Editing a minibinder against a DUF3109 family protein

The target is a bacterial DUF3109 family protein.

Target sequence: MIVVGNKLLSEDIFEVQFSCDIGACQGACCVEGSGGAPLSEEECAILDDIFDDIKPYLRKEGIDVIEKEGLFVVGRDGTLETPLIEDRACVYTTISKNGNVLCGIEQAHREGKIEWKKPISCHLYPIRIKELIDFTALNYHKWSICNSALSCGIARETTVLEFCKEALVRRFGLEWYEEALKTMKVWIDEKNA

Starting binder sequence: QERDRRDEAERLFRKLAEAARKFEEESPGVNDDELEFLVRRFAQILESIFESMNDDDGDDFDFDDDEDFEEAFSADDIARSFEFQWRRLRRR

Structure prediction before any mutation:
């Protein structure tokens, strides 16, 4: 466990090398999850506001589910999450020309249609967050469908902390991320000593 | 289940107490205020983790399995974290 401000990080966030490769990662995390992507109440309101702008990017099957079930659902644990197509793919998925599964929200963002990139939970993955009373716990989710990302991370010499920089800055701010990065360098240097 | 979590809680507090006593013996270059702050901070961390582990109706987390969270923040992980922070204080 590494402590950075009021955040408790698993050691894997510093030690695991991880990088998604679009050519090897076919969007499996958008398809193979046991439930939808976690959403905050604020994120559900954002989805209401942007749906007309993202709809052209969504699969027909996803739109059909959204029309029947809504933009979000209550999961088994009582949390808000994205709906699923046949209990598998997230309703917000799209298919690229190469047959890869992508996030349709993120695609709309890249094309300048919206200013919101995607749910923070999806942006942080493979980092998962648990809110405690006075701390936030950050853990690396080990998942066999992401084995290509491990190989790619080794080749790129990119840690989980570095791969998730944009998401971590979005969630916790640049000042916190810079402190986490300094802490990682000290941690790694001490393990190599 | 609940007994296993309480037994783990007792192990964590025991490991923190052992680490704190070790560092009091090895306190060259660290003042009592810095060591006291570090011990208090880690006690607060332990309490926060244990309260999360004992919440049977807790719906604050959206992990598919909590086993990964409990594995990542074990007694041994907390003890290593305390030793790391202690070594950083000594290097000042």

Every structure and binding outcome here is a computational prediction, not a measurement.

Q: Can you tell whether Arg41Leu, Phe63Ala and Phe73Tyr damage the interface of the starting binder, our first template?

A: Yes, predicted binding suffers greatly. The binder shifts, and its Leu41, in helix 2, trades arginine's hydrogen bond to the target's Gly5 backbone for contact with Phe135. Loop residue 63 has no steady contact either way. Loop residue Phe73 lay against the target's Met1, Leu8, Leu9, Ser10 and Ala137, but tyrosine leaves this largely nonpolar patch. Its hydroxyl may fit poorly, though no edit is tested alone.

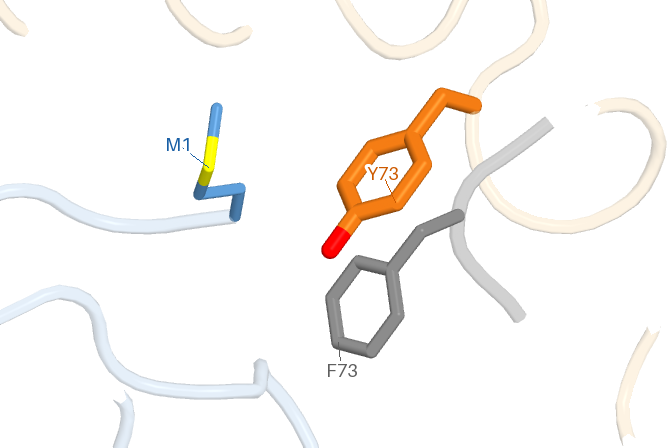
Phe73Tyr near target Met1, with the old binder laid onto the new pose, the old side chain gray, the new one orange and target residues blue. These views use one predicted model apiece and draw its polar contacts as dashes; the discussion ignores those that don't recur across predictions.

Q: Weaker or stronger: the binder with Asp59Asn?

A: Neither, by prediction, so the template stays. Both side chains at this loop position only graze the target's Asp77, which may be why removing the charge matters little.

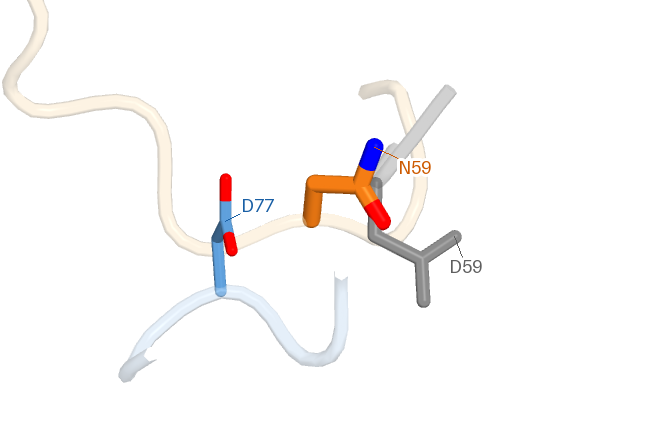
Asp59Asn and target Asp77.

Q: If the template acquires Glu51Lys, Phe69His and Gln85Asp, which way does binding move?

A: Far downward, most likely. In the template, Glu51 in helix 2 touches the target's Ile133, Phe69 in helix 3 rests against Lys130 and Ala137, and Gln85 in helix 4 hydrogen-bonds to the Val3 backbone. The mutant cannot be placed reliably, so its contacts are unknown and no single edit can be blamed.

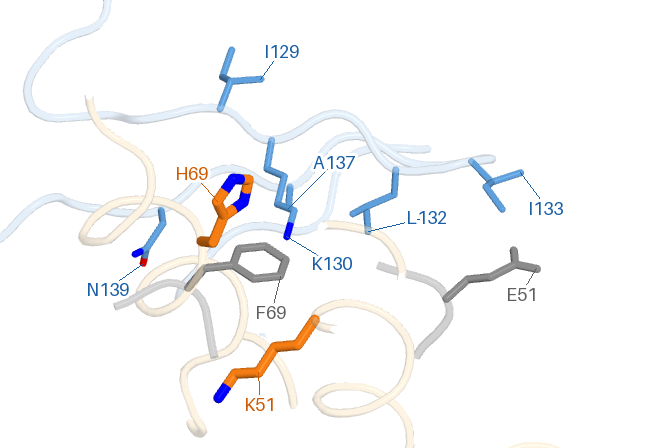
Phe69His and Glu51Lys near target Lys130, Ile133 and Ala137, with the mutant laid onto the template's pose.

Q: Would Asp77Ala be considered an affinity-maturing edit?

A: Yes, predicted affinity rises. The binder's Asp77, in helix 4, holds a negative charge close to the target's Glu11. Alanine keeps the backbone hydrogen bond with target Met1 and presumably relieves the repulsion. This mutant becomes the template.

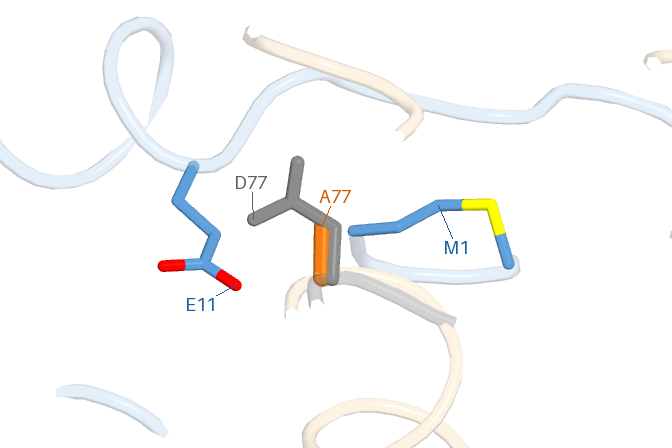
Asp77Ala with target Met1 and Glu11.

Q: Could you say whether Asp65Ser harms the interface?

A: No, binding likely holds, and the template stays. Aspartate at this loop position forms a salt bridge with the target's Arg128, while serine makes no lasting contact. A salt bridge from a flexible loop may be worth little when water competes for both charges.

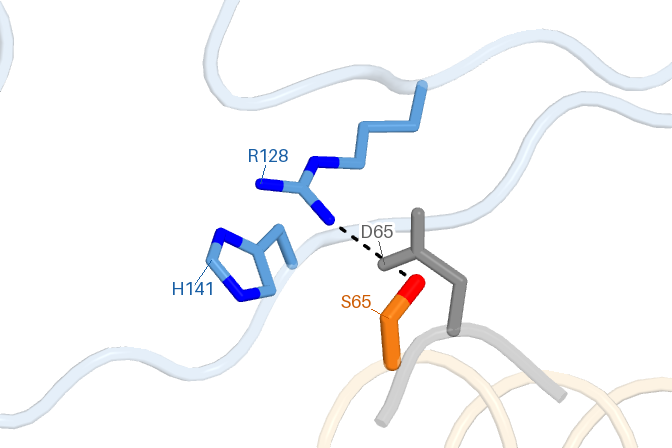
Asp65Ser with target Arg128 and His141.

Q: Is the binder weaker or stronger with Phe42Met?

A: Neither, in the model, and the edit is not kept. Phe42 in helix 2 leans on the target's Val3, whereas methionine only brushes Met1. The binder's Gln85 gains contact with Val3, perhaps compensating.

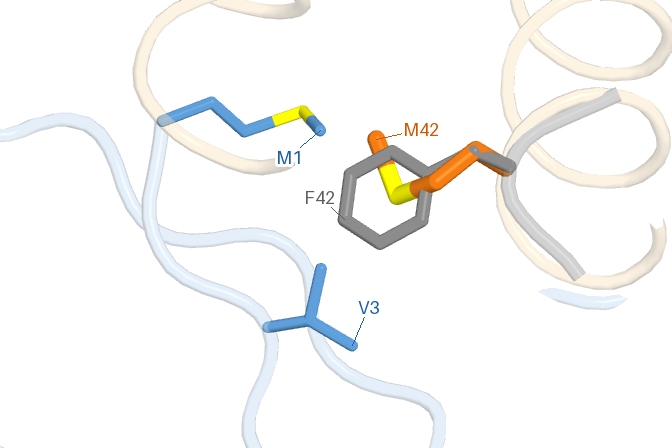
Phe42Met with target Met1 and Val3.

Q: Suppose the template takes on Phe23Leu, Phe63Thr and Asp64Met. Where does binding go?

A: Upward, most likely. Loop residues 63 and 64, previously without steady contacts, both form backbone hydrogen bonds with Ile129 in a target strand. Thr63 adds a further hydrogen bond to that backbone and touches Pro38 and Arg128. Met64 spreads across target residues Arg128 to Lys130 and Ala137 to Asn139, and the binder's Phe61 and Asp62 also gain contacts.

Residue 23, in helix 1, stays off the target. Anchoring the loop plausibly explains the gain, but the edits cannot be credited separately. All three enter the template.

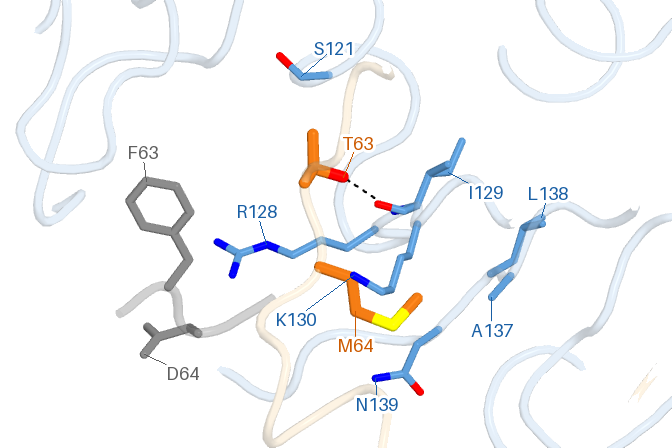
Asp64Met and Phe63Thr near target Arg128, Ile129, Lys130 and Ala137, with the old binder laid onto the new pose.

Q: Do Asp62Gly, Met64Tyr and Phe73Asn together mature affinity?

A: No, they are predicted to erode it. Gly62 loses aspartate's salt bridge with the target's Lys130 and its hydrogen bond to the Glu131 backbone. Tyr64 holds none of methionine's contacts, the binder's Thr63 loses its backbone pairing, and Asn73 merely grazes target Met1. The loop seems to come loose, although each edit's share is unknown.

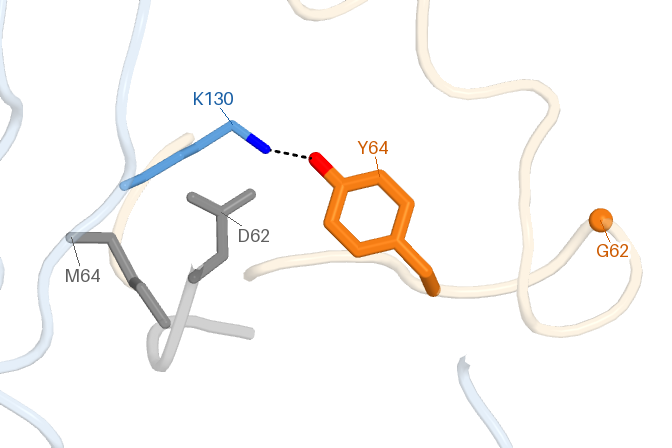
Met64Tyr and Asp62Gly near target Lys130, with the old binder laid onto the new pose.

Q: Can you tell whether Ala77Met damages the interface?

A: No, binding likely holds, so alanine stays. Methionine keeps the backbone hydrogen bond with the target's Met1 and adds nothing new. That both neutral residues serve suggests the earlier gain comes from removing the charge, rather than from alanine's small size.

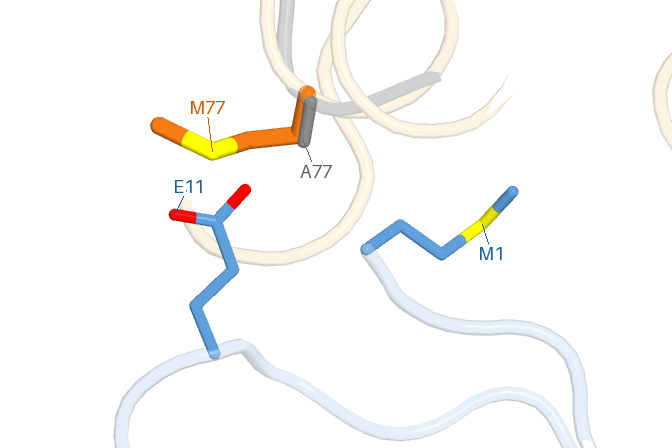
Ala77Met with target Met1 and Glu11.

Q: Weaker or stronger: the binder with Phe73Gln?

A: Weaker, by prediction. Glutamine still reaches the target's Met1 but gives up Leu8, Leu9, Ser10 and Ala137, and the binder's Phe61 and Asp62 lose contacts too. This lone edit suggests that the patch favors a nonpolar ring, consistent with the mutants carrying the more polar tyrosine and asparagine.

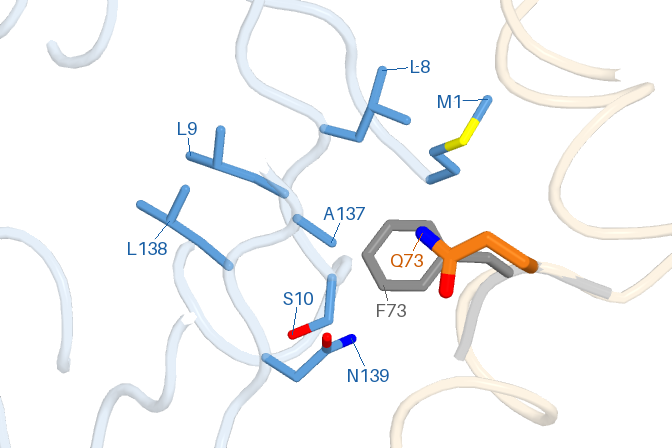
Phe73Gln with target Met1, Leu8, Leu9, Ser10 and Ala137.

Q: If the template acquires Asp60Gly, which way does binding move?

A: Probably nowhere, and the template is unchanged. This loop aspartate only skims the target's Glu131, and glycine makes no steady contact, so there seems little to lose.

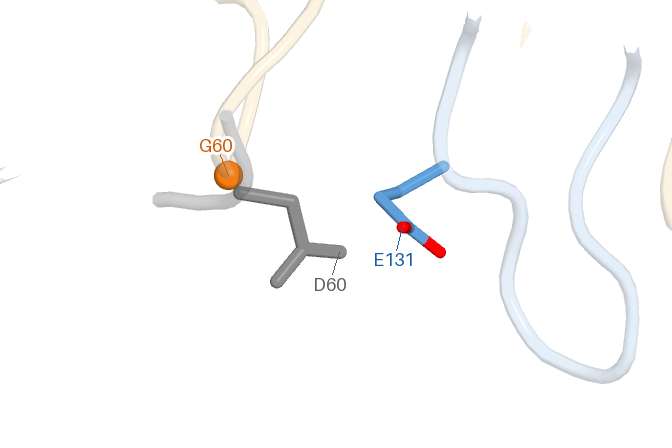
Asp60Gly and target Glu131.

Q: Would Gln85His count as affinity-maturing?

A: Yes, computed affinity improves. Histidine preserves the hydrogen bond from helix 4 to the target's Val3 backbone and also lies against that valine, while the binder's Arg88 gains contact with target Thr183. A flat ring with polar nitrogens may suit a site offering both a backbone partner and a nonpolar surface. His85 joins the template.

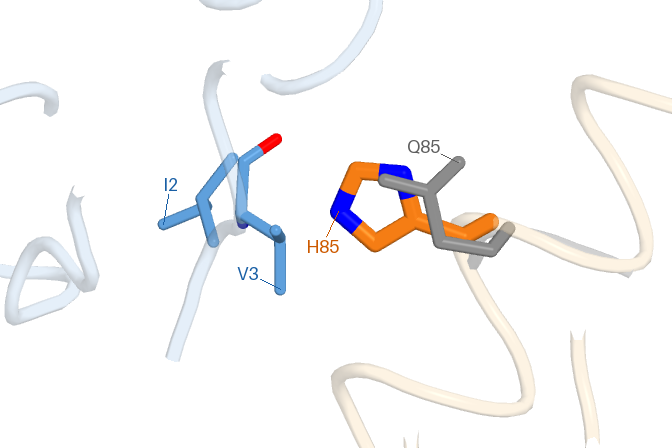
Gln85His with target Ile2 and Val3.

Q: Could you say whether Arg87Val harms the interface?

A: Yes, binding likely suffers. Arg87 in helix 4 forms a salt bridge with Glu190 on a target helix, and the short, uncharged valine hardly reaches it. Losing that pairing is the probable cost, though valine is also a poorer helix former.

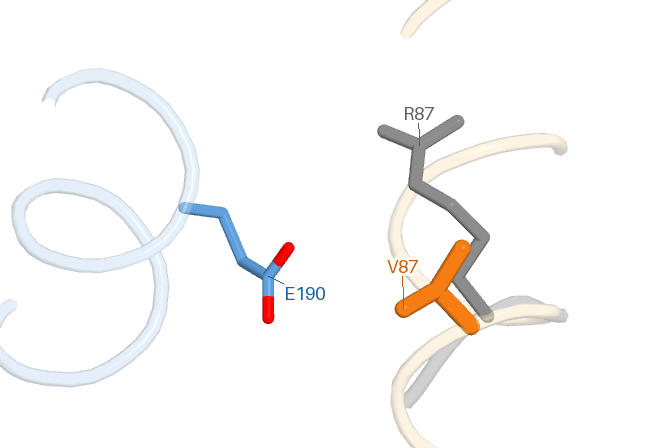
Arg87Val and target Glu190.

Q: Is the binder weaker or stronger with Arg80Lys?

A: Weaker, in the model. Lysine keeps the salt bridge from helix 4 to the target's Glu11 and adds contact with Trp187, so the contacts do not explain the drop. Arginine's broader charged group may pair better with the glutamate.

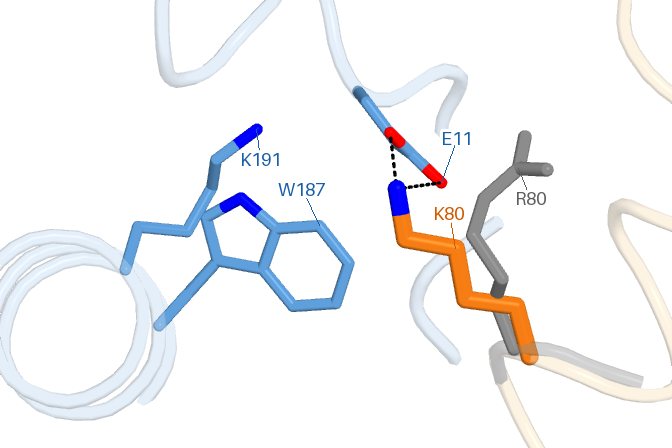
Arg80Lys with target Glu11, Trp187 and Lys191.

Q: Suppose the template takes on Ile49Leu, Phe69Asp and Phe84Leu. Where does binding go?

A: Sharply downward, most likely. Leu49 in helix 2 keeps the target's Leu8 and adds Leu132. Asp69 exchanges the ring's contacts with target Lys130, Leu132 and Ala137 for a hydrogen bond to Asn139. In helix 4, Phe84 covers the target's Thr183, Val186, Trp187 and Glu190, but leucine retains only Trp187. The lost aromatic surface is a plausible cause, though neither ring is tested alone.

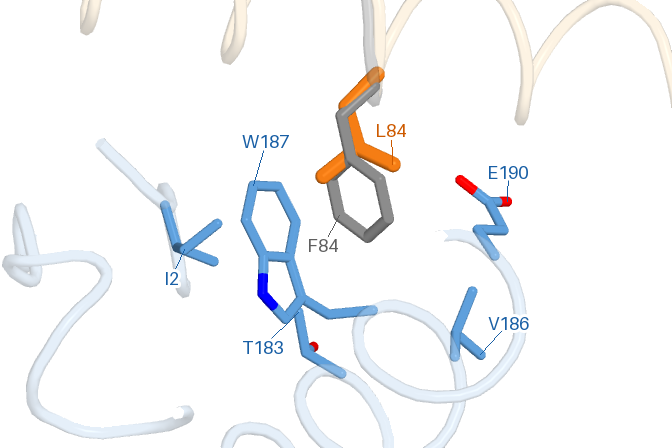
Phe84Leu with target Thr183, Val186, Trp187 and Glu190.

Q: Would Gln44Asp, Thr63Asp and Ile78Leu be considered affinity-maturing?

A: No, predicted affinity falls. Gln44 in helix 2 hydrogen-bonds to the target's Asp134; aspartate loses that bond and may be repelled. Asp63 keeps the backbone pairing with target Ile129 but lacks threonine's additional hydrogen bond. Leu78 in helix 4 still touches target Met1. Helix 2 also loses contacts with the target's Val3, Leu8 and Leu132, and the cause cannot be narrowed to one edit.

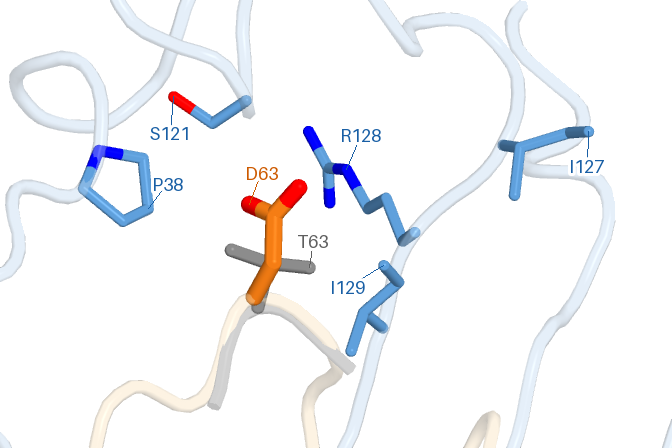
Thr63Asp with target Pro38, Arg128 and Ile129.

Q: Can you tell whether Ser48Asn damages the interface?

A: Yes, binding likely suffers. Ser48 in helix 2 sits against the target's Leu132 and Phe135. Asparagine keeps these contacts and adds hydrogen bonds to Ile133 and Asp134, yet the binder's Ile49 loses target Leu8. The larger side chain may nudge the helix away, so extra hydrogen bonds need not mean tighter predicted binding.

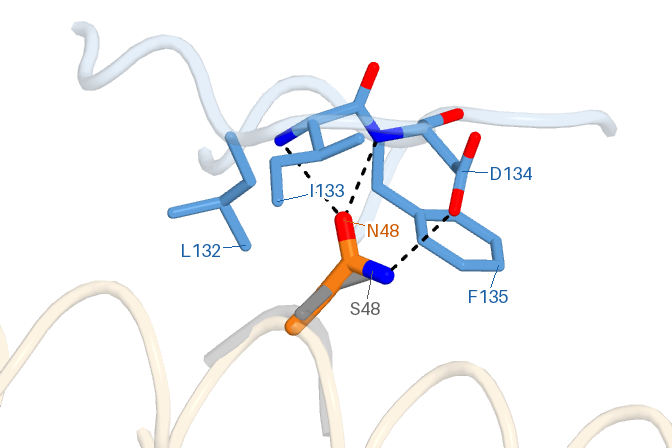
Ser48Asn with target Leu132, Ile133, Asp134 and Phe135.

The best design carries Phe23Leu, Phe63Thr, Asp64Met, Asp77Ala and Gln85His. It is predicted to bind far better than the starting binder, with a confidently modelled interface.

Final binder sequence: QERDRRDEAERLFRKLAEAARKLEEESPGVNDDELEFLVRRFAQILESIFESMNDDDGDDFDTMDDEDFEEAFSADAIARSFEFHWRRLRRR

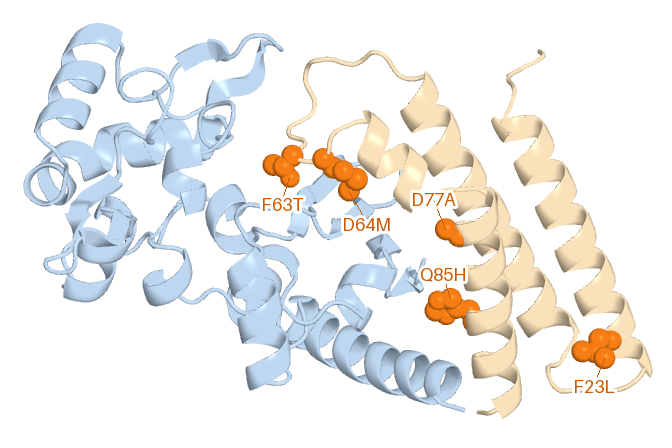
The final complex, with the target pale blue, the binder pale orange and side chains that differ from the start as orange spheres.

The predictions favor a binder that covers the target's nonpolar patches. Phe73 and Ile45 lie over the region around target Met1 and Leu8, with Phe69 beside target Leu132 and Ala137, and Phe84 against the helix bearing Trp187. Of these, only Phe73 is tested alone. The models also favor a loop paired with the target's Ile129 backbone, as seen with Thr63 and Met64 together, supported by Asp62 at target Lys130.

Near the target's acidic residues, the predictions prefer arginine at binder positions 80 and 87, facing Glu11 and Glu190, and a neutral residue at 77. They favor histidine at 85, beside target Val3, and the small serine at 48. Binder positions 42, 59, 60 and 65 tolerate the edits tried. The models advise against an acid near target Glu11, polar replacements for Phe73, lysine at 80, valine at 87 and asparagine at 48, and, less certainly, against losing the rings at 69 and 84 or placing an acid next to target Asp134.